# Editing a minibinder against a PhyH-family dioxygenase

The target was an ectoine hydroxylase-related dioxygenase of the phytanoyl-CoA dioxygenase (PhyH) family.

Target sequence: MADANKANLTAEQVDRYHEQGFLALESFISADEVQRMRAIYDRLFADRAGRSAGDQFDLAGADEDDSAARLPQILKPSQYAPELLRSETVARVLAVLAALLGPTATMGGDHAINKPPRHGAETPWHQDEAYWDPAYTYRSLSIWIPLQEATVDNGCMQFVPGSHRGEVLPHRPIGGDPRVHGLEVVPGTIDVSAAVACPLPPGGATIHTNRTVHYASANHSDDHRRAYIVGGGTPREPVAVPREYPWRAGQQTTARAQRAQAATRTEG

Starting binder: GDEEIIDYFQSGEDANRLLTLDELADKSFAFLAENGEDSSEEAKEELRELLEYNIDKYALENEDGEVTPMAQPYVFLFALDER

A model of the two together, with the target as the first chain:
């Protein structure tokens, strides 16, 4: 009970989020919740939860046998361990959704992303909406929770302020490699010189919109960089004027990868 | 299970309605009664107290004392976990 502080955002925080397209919170979930979630998180990765079903794969590599994953993730880890979302974390997420998106917002899927020590790949500059169906508009957000200290050196989140007001920029598979599932903004199409790094203690959070341009560096530390991600949105609405994301048409996907693409394309 | 409870709150004509604590308690208690649990006024008041505790703990009501449709099943699930 001692750490059951108010989860509501202040009016100033709400205004800042809408102005800049992201928010960083020093405290989002308690230390006890972090410990609980981390134990479950690490067990799921050690057990290769969801690997055979296509829910555990490498976001930044080709996901080939016999290669170490560079950005391993588990989609919907709460499907394999429902206790991940059965307490404090869900309550904090629901409060954020209500405050930032209003009463019609619904909680979306969760996922876990790990950057292994010394090997974990960067998450290049991208917008989450680049993965989604361009026939719709979205009002959604993603909450990124580090389960250890997140620093510039190990891959904390970085954001381009105001970038959420723009259009979805041109994207490509990371490094231009069509075998790679992850997307990046085409180099040279956006100025990131104003980017803001958001280092956080364990159990802090960042929150960003579906169009906010964001990045996280490679993990240059001797420890795993663990992030737990969960988000939500209001019901999507058809766009008035059709647009296209040609990078989506060129990707080859298996049924497994296609399901993952449709369900949980937001990442940190 | 959890899916049955979430579906109960998220289906029907009232699925998108904001609910006060008393309305949430009525709807939650109706679920329990339909599933054969104690239907006494004492049981309802105990449930209401657990719902209120969790709403306050996590600040899940607006200025008018209402809980969003998305939060409603989770407030109930939290209360059940604490019984």
């Amino acid at each position: 009970m001692a750490d059951a502080n108010k989860a509501n955002l202040t009016a100033e925080q709400v205004d800042r989020y809408h102005e800049q397209g992201f928010l960083a919170l020093e405290s989002f979930i308690s230390a006890d919740e972090v410990q609980r979630m981390r134990a479950i998180y690490d067990r799921l990765f050690a057990d290769r939860a969801g690997r055979s079903a296509g829910d555990q794969f490498d976001l930044a590599g080709a996901d080939e046998d016999d290669s170490a994953a560079r950005l391993p993730q588990i989609l919907k880890p709460s499907q394999y361990a429902p206790e991940l979302l059965r307490s404090e974390t869900v309550a904090r997420v629901l409060a954020v959704l209500a405050a930032l998106l209003g009463p019609t917002a619904t909680m979306g899927g969760d996922h876990a992303i790990n950057k292994p020590p010394r090997h974990g790949a960067e998450t290049p500059w991208h917008q989450d909406e680049a993965y989604w169906d361009p026939a719709y508009t979205y009002r959604s957000l993603s909450i990124w929770i580090p389960l250890q200290e997140a620093t510039v050196d190990n891959g904390c989140m970085q954001f381009v302020p105001g970038s959420h007001r723009g259009e979805v920029l041109p994207h490509r598979p990371i490094g231009g490699d069509p075998r790679v599932h992850g997307l990046e903004v085409v180099p040279g199409t956006i100025d990131v010189s104003a980017a803001v790094a958001c280092p956080l203690p364990p159990g802090g959070a960042t929150i960003h919109t579906n169009r906010t341009v964001h990045y996280a560096s490679a993990n240059h530390s001797d420890d795993h960089r663990r992030a737990y991600i969960v988000g939500g949105g209001t019901p999507r609405e058809p766009v008035a004027v059709p647009r296209e994301y040609p990078w989506r048409a060129g990707q080859q996907t298996t049924a497994r990868a296609q399901r993952a693409q449709a369900a949980t394309r937001t990442e940190g | 299970g959890d899916e049955e409870i979430i579906d109960y709150f998220q289906s029907g004509e009232d699925a998108n309605r904001l609910l006060t604590l008393d309305e949430l308690a009525d709807k939650s208690f109706a679920f329990l009664a339909e599933n054969g649990e104690d239907s006494s006024e004492e049981a309802k008041e105990e449930l209401r107290e657990l719902l209120e505790y969790n709403i306050d703990k996590y600040a899940l009501e607006n200025e008018d004392g209402e809980v969003t449709p998305m939060a409603q099943p989770y407030v109930f699930l939290f209360a059940l976990d604490e019984r």

All structures and binding outcomes below were predicted by computation, and none was measured.

## D2→W, A59→Y and Y74→I

In the starting binder, the first parent sequence, D2 of helix 1 formed a salt bridge with target R86. Loop residue A59 grazed target K6, A7 and N8, and Y74 of helix 4 lay against target V90, L94 and M107.

There was reason to expect that these edits would weaken binding, and the parent sequence was kept. The mutant could not be placed reliably on the target. The lost charge, a crowded loop or the missing aromatic ring could each have been responsible.

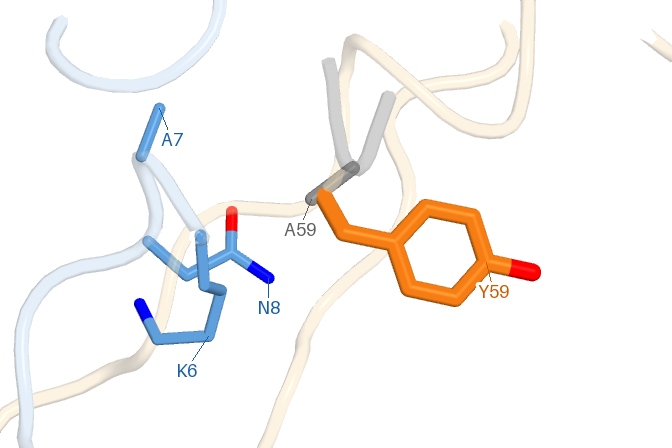
A59→Y is laid onto the parent's pose near target K6, A7 and N8, with the old side chain gray, the new one orange and target residues blue. Each close-up shows one of several predicted models, with close polar atoms joined by dashes; the text counts only contacts that most of the models share.

## Y58→M, P69→V, M70→Q and A71→G

Binder Y58, in helix 3, rested on target E88 and A91. In helix 4, M70 contacted target L94, T106 and M107, while P69 and A71 brushed target P103 and L94, respectively.

Were these edits adopted, the target would be held more weakly, according to the prediction, so they were dropped. No dependable binding mode emerged. Two interface side chains had changed at once, and glycine may also have loosened the helix.

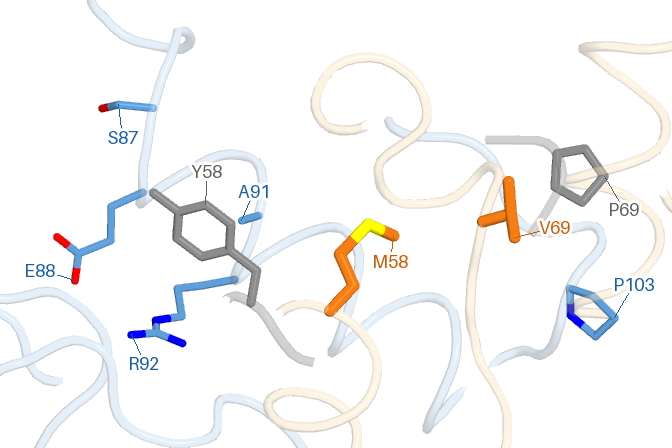
Y58→M and P69→V are laid onto the parent's pose near target E88, A91 and P103.

## L18→Y, L60→M, M70→L and D81→E

Binder loop residues L18 and L60 lay against target P103 and A95, respectively. M70 sat on target L94, T106 and M107, and D81 of helix 4 just reached target R86.

Modeling suggested that the binder lost affinity, and the parent sequence stood. The mutant's placement was uncertain. Even fairly conservative edits alter side-chain shape, but no single cause could be identified.

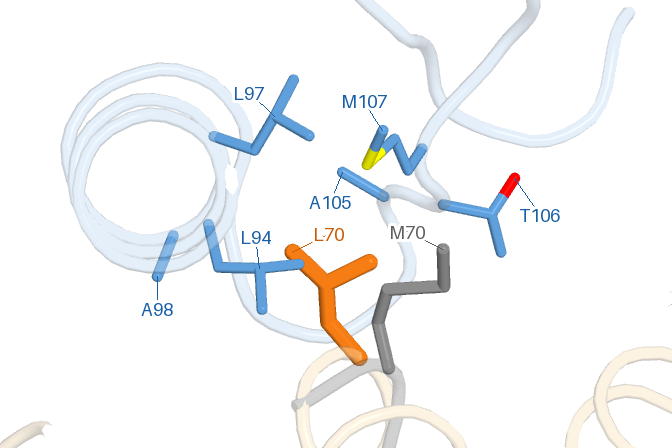
M70→L is shown beside target L94, T106 and M107.

## K57→E, A59→V and A71→K

Each of these binder residues touched the target lightly: K57 of helix 3 at N5 and R92, A59 at K6, A7 and N8, and A71 at L94.

Assessed against the target, the mutant showed a predicted loss in affinity and was discarded. Its position on the target was unresolved. Small residues at an interface's edge may have little room to grow, although the charge reversal at 57 could also have mattered.

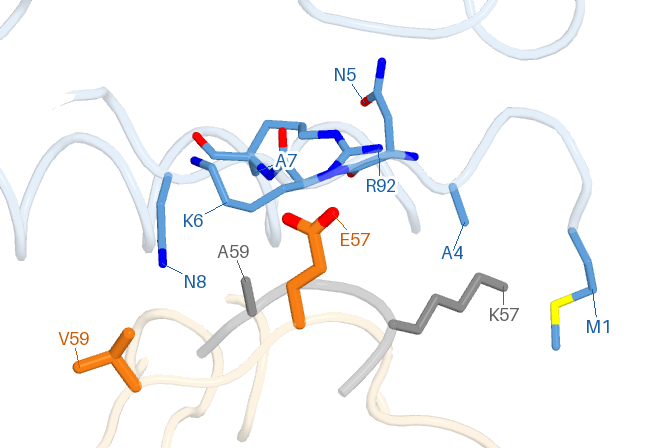
A59→V and K57→E are laid onto the parent's pose near target N5, K6, A7, N8 and R92.

## A59→G

This edit removed the binder methyl group that skimmed target K6, A7 and N8.

The predicted effect was stronger binding, and the mutant became the parent sequence. G59 lightly touched target A7, N8 and A95, while binder F78 lost contact with target V90. The contacts did not explain the gain. Glycine may have let the loop settle more comfortably, consistent with the earlier setbacks of mutants carrying tyrosine or valine here.

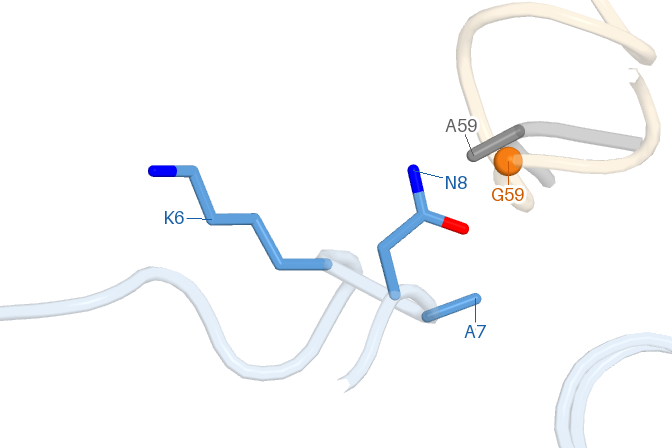
A59→G is shown beside target K6, A7 and N8.

## L60→Y

Binder L60 now nestled against L94 and A95 on a target helix.

There was reason to expect that L60→Y would make binding far weaker, so leucine stayed. No reliable complex was obtained. The long, rigid ring and its hydroxyl probably fitted this nonpolar patch poorly.

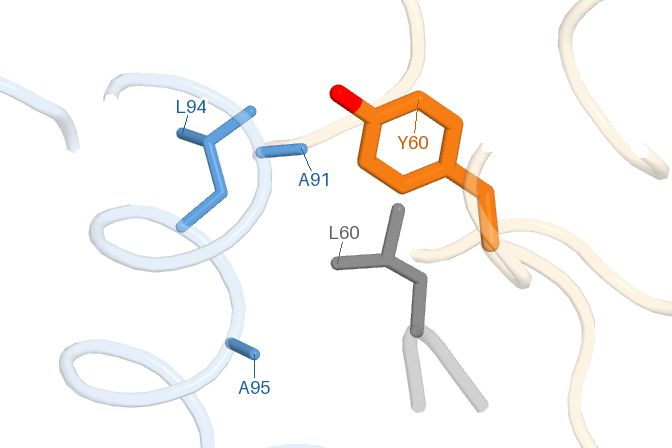
L60→Y is shown beside target A91, L94 and A95.

## F78→N

Binder F78, in helix 4, leaned on target R86 and A91.

With F78→N, the target was predicted to be held much more weakly, and the edit was rejected. The mutant found no convincing placement. Short, polar asparagine presumably could not cover the alanine and the hydrocarbon stem of the arginine.

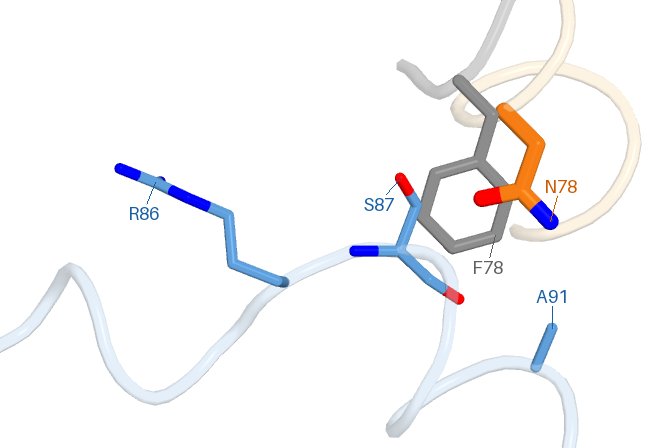
F78→N is shown beside target R86, S87 and A91.

## G12→S, F29→I and M70→N

Binder G12, in a loop, and F29, in helix 2, had no lasting contact with the target. M70 still lay on target L94, T106 and M107.

Modeling suggested that the binder gained affinity, and all three edits entered the parent sequence. S12 and I29 remained off the interface. N70 hydrogen-bonded to the backbone of target L94 and A105 and packed against L94 and P103, and its own main chain bonded to that of P103.

The binder also shifted. Its N16 met target T104 and its P69 met P103 and T104, while D2, Y58 and L60 lost packing against target R86, R92 and L94, respectively. A short amide suits exposed backbone groups, making N70 a plausible contributor, but it was never tested alone.

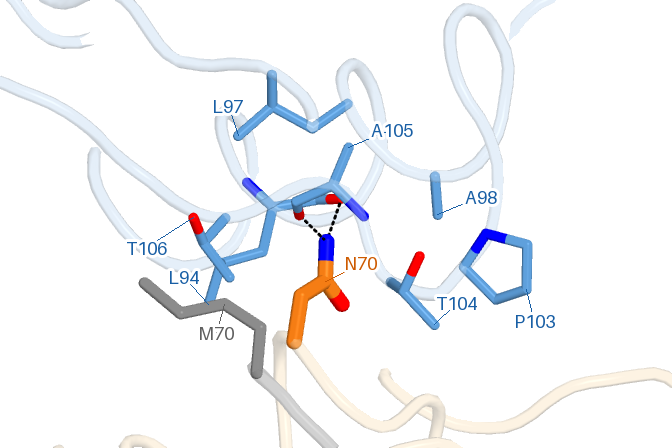
M70→N is shown beside target L94, P103 and A105.

## F78→M

In the shifted complex, binder F78 contacted target R86 and V90.

Evaluated against the target, the mutant showed a computed gain in affinity and became the parent sequence. M78 touched only R86, so added contacts were not the explanation. Unlike asparagine, methionine kept a long nonpolar side chain, and its flexibility may have eased the fit.

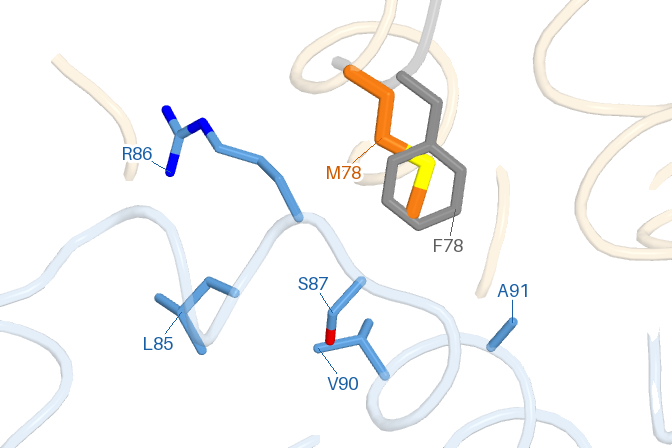
F78→M is shown beside target R86, V90 and A91.

## Q10→R

Binder Q10, in helix 1, rested on T106 in a target strand.

The predicted effect of Q10→R was weaker binding, and glutamine was retained. R10 kept the contact and added a hydrogen bond to T106, so the contacts did not account for the loss. An extra hydrogen bond did not guarantee a better prediction.

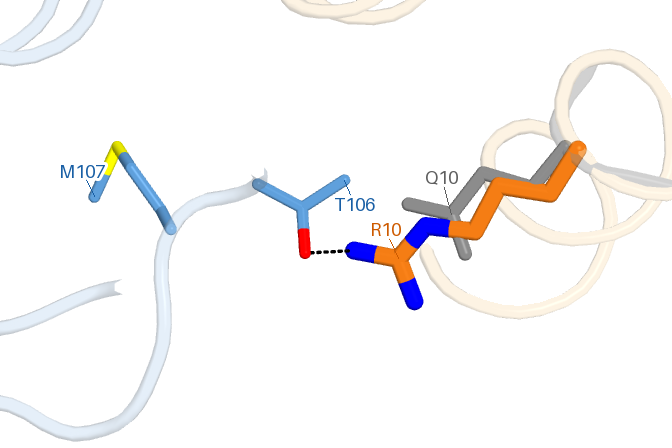
Q10→R is shown beside target T106 and M107.

## D2→T, E3→R, Y58→R and D81→E

Binder D2 and D81 both formed salt bridges with target R86. E3 of helix 1 grazed target K76, and Y58 covered target S87, E88 and A91.

These edits were expected to make binding far weaker, and they were abandoned. The mutant could not be positioned with confidence. Removing acidic groups near basic target residues may have hurt, as may losing the ring at 58.

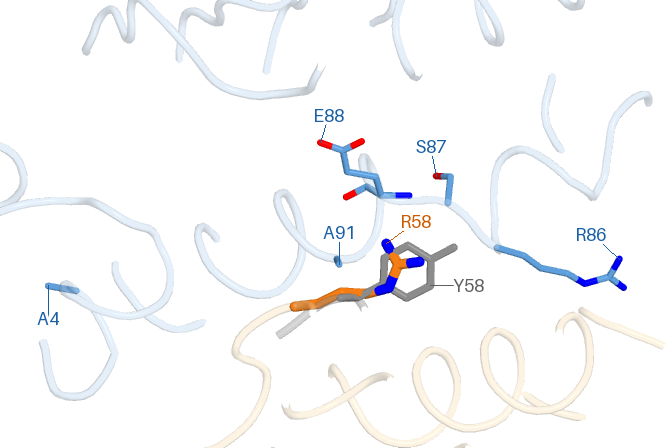
Y58→R is shown beside target S87, E88 and A91.

## Y58→A

This edit trimmed the binder side chain spanning target S87, E88 and A91 to a methyl group.

With alanine here, the target was predicted to be held far more weakly, so tyrosine stayed. A58 only brushed target A91, and the binder moved. The broad ring probably helped seat the binder, which also fitted the poorer results of mutants containing methionine or arginine here.

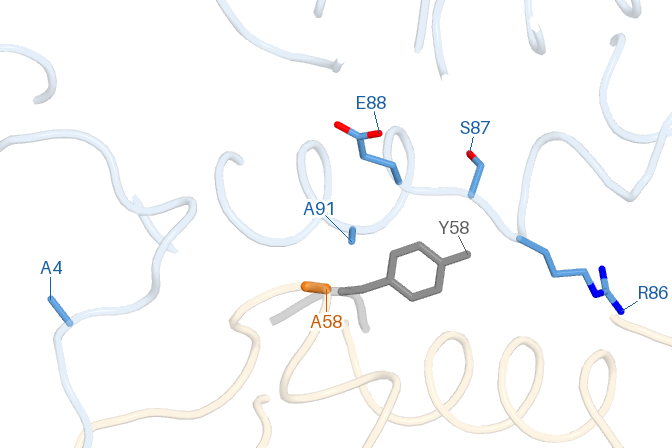
Y58→A is shown beside target S87, E88 and A91.

## E3→L, Q10→K, L60→N and L77→I

Binder E3 skimmed target K76, Q10 contacted target T106, and L60 lay on target A91. L77, in helix 4, rested against target R86.

Modeling suggested a large loss of affinity, and the parent sequence was unchanged. No trustworthy arrangement emerged. Polar asparagine on a nonpolar patch was a reasonable suspect, though its effect was not isolated.

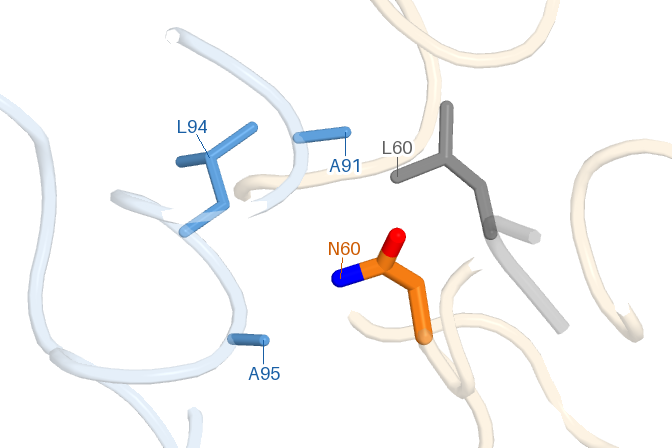
L60→N is shown beside target A91, L94 and A95.

## A25→V

Binder A25, in helix 2, made no persistent contact with the target.

Assessed against the target, the mutant showed essentially no change in predicted affinity and was not adopted. V25 also stayed clear of the target, which probably explained the indifference.

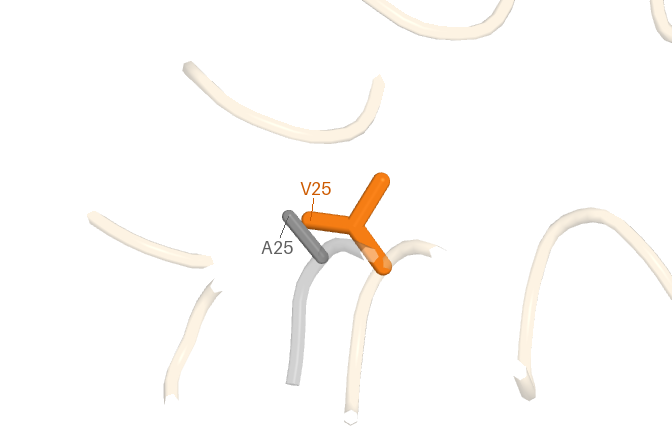
A25→V is shown with no target residue close enough to draw.

## Q10→R, A25→V, E63→P and T68→L

Binder Q10 contacted target T106, and loop residue T68 lay against target P103. A25 and loop residue E63 were off the interface.

The computed effect was stronger binding, and all four edits were kept. R10 now grazed target M107, L68 brushed target A98 and P103, and V25 and P63 made no steady contact. The binder shifted: L60 moved from target A91 to A95, M78 gained A91, and Y58 lost S87.

Alone, Q10→R had been unfavorable and A25→V neutral, so the gain probably came from the loop edits or from the combination. Proline may have stiffened the loop.

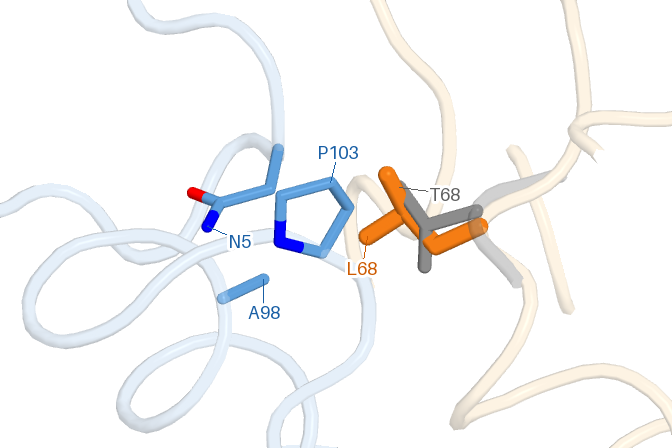
T68→L is shown beside target A98 and P103.

## The final design

The last mutant was the best overall, with a confidently modeled interface and much stronger predicted binding than the starting binder. It carried Q10→R, G12→S, A25→V, F29→I, A59→G, E63→P, T68→L, M70→N and F78→M.

Final binder: GDEEIIDYFRSSEDANRLLTLDELVDKSIAFLAENGEDSSEEAKEELRELLEYNIDKYGLENPDGEVLPNAQPYVFLMALDER

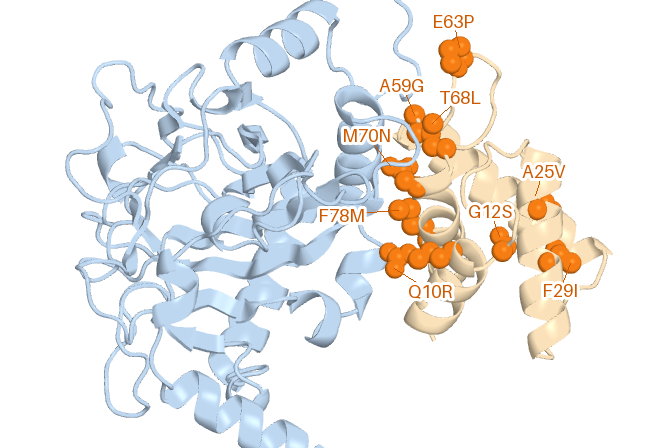
The final complex is shown with the target pale blue, the binder pale orange and side chains that differ from the start as orange spheres.

## What the target wants from a binder

The predictions favored nonpolar coverage of the target's helical surface. The clearest evidence supported binder tyrosine at 58 over target E88 and A91, leucine at 60 against A95, and a long nonpolar residue at 78 against R86 and A91, with methionine preferred to phenylalanine. Glycine was favored at 59. Binder Y74 covered target V90 and L94, though it was never edited alone.

The best models surrounded this patch with polar contacts. Binder D2 and D81 paired with target R86, D56 paired with target K6, and N70 bonded to the target backbone at L94, P103 and A105. Binder P69 and N16 rested on target P103 and T104, respectively. These contacts were not tested individually.

The predictions argued against alanine at 58, tyrosine at 60 and asparagine at 78. Less firmly, because several edits came together, they discouraged larger side chains at 59 and removal of the acid at 2.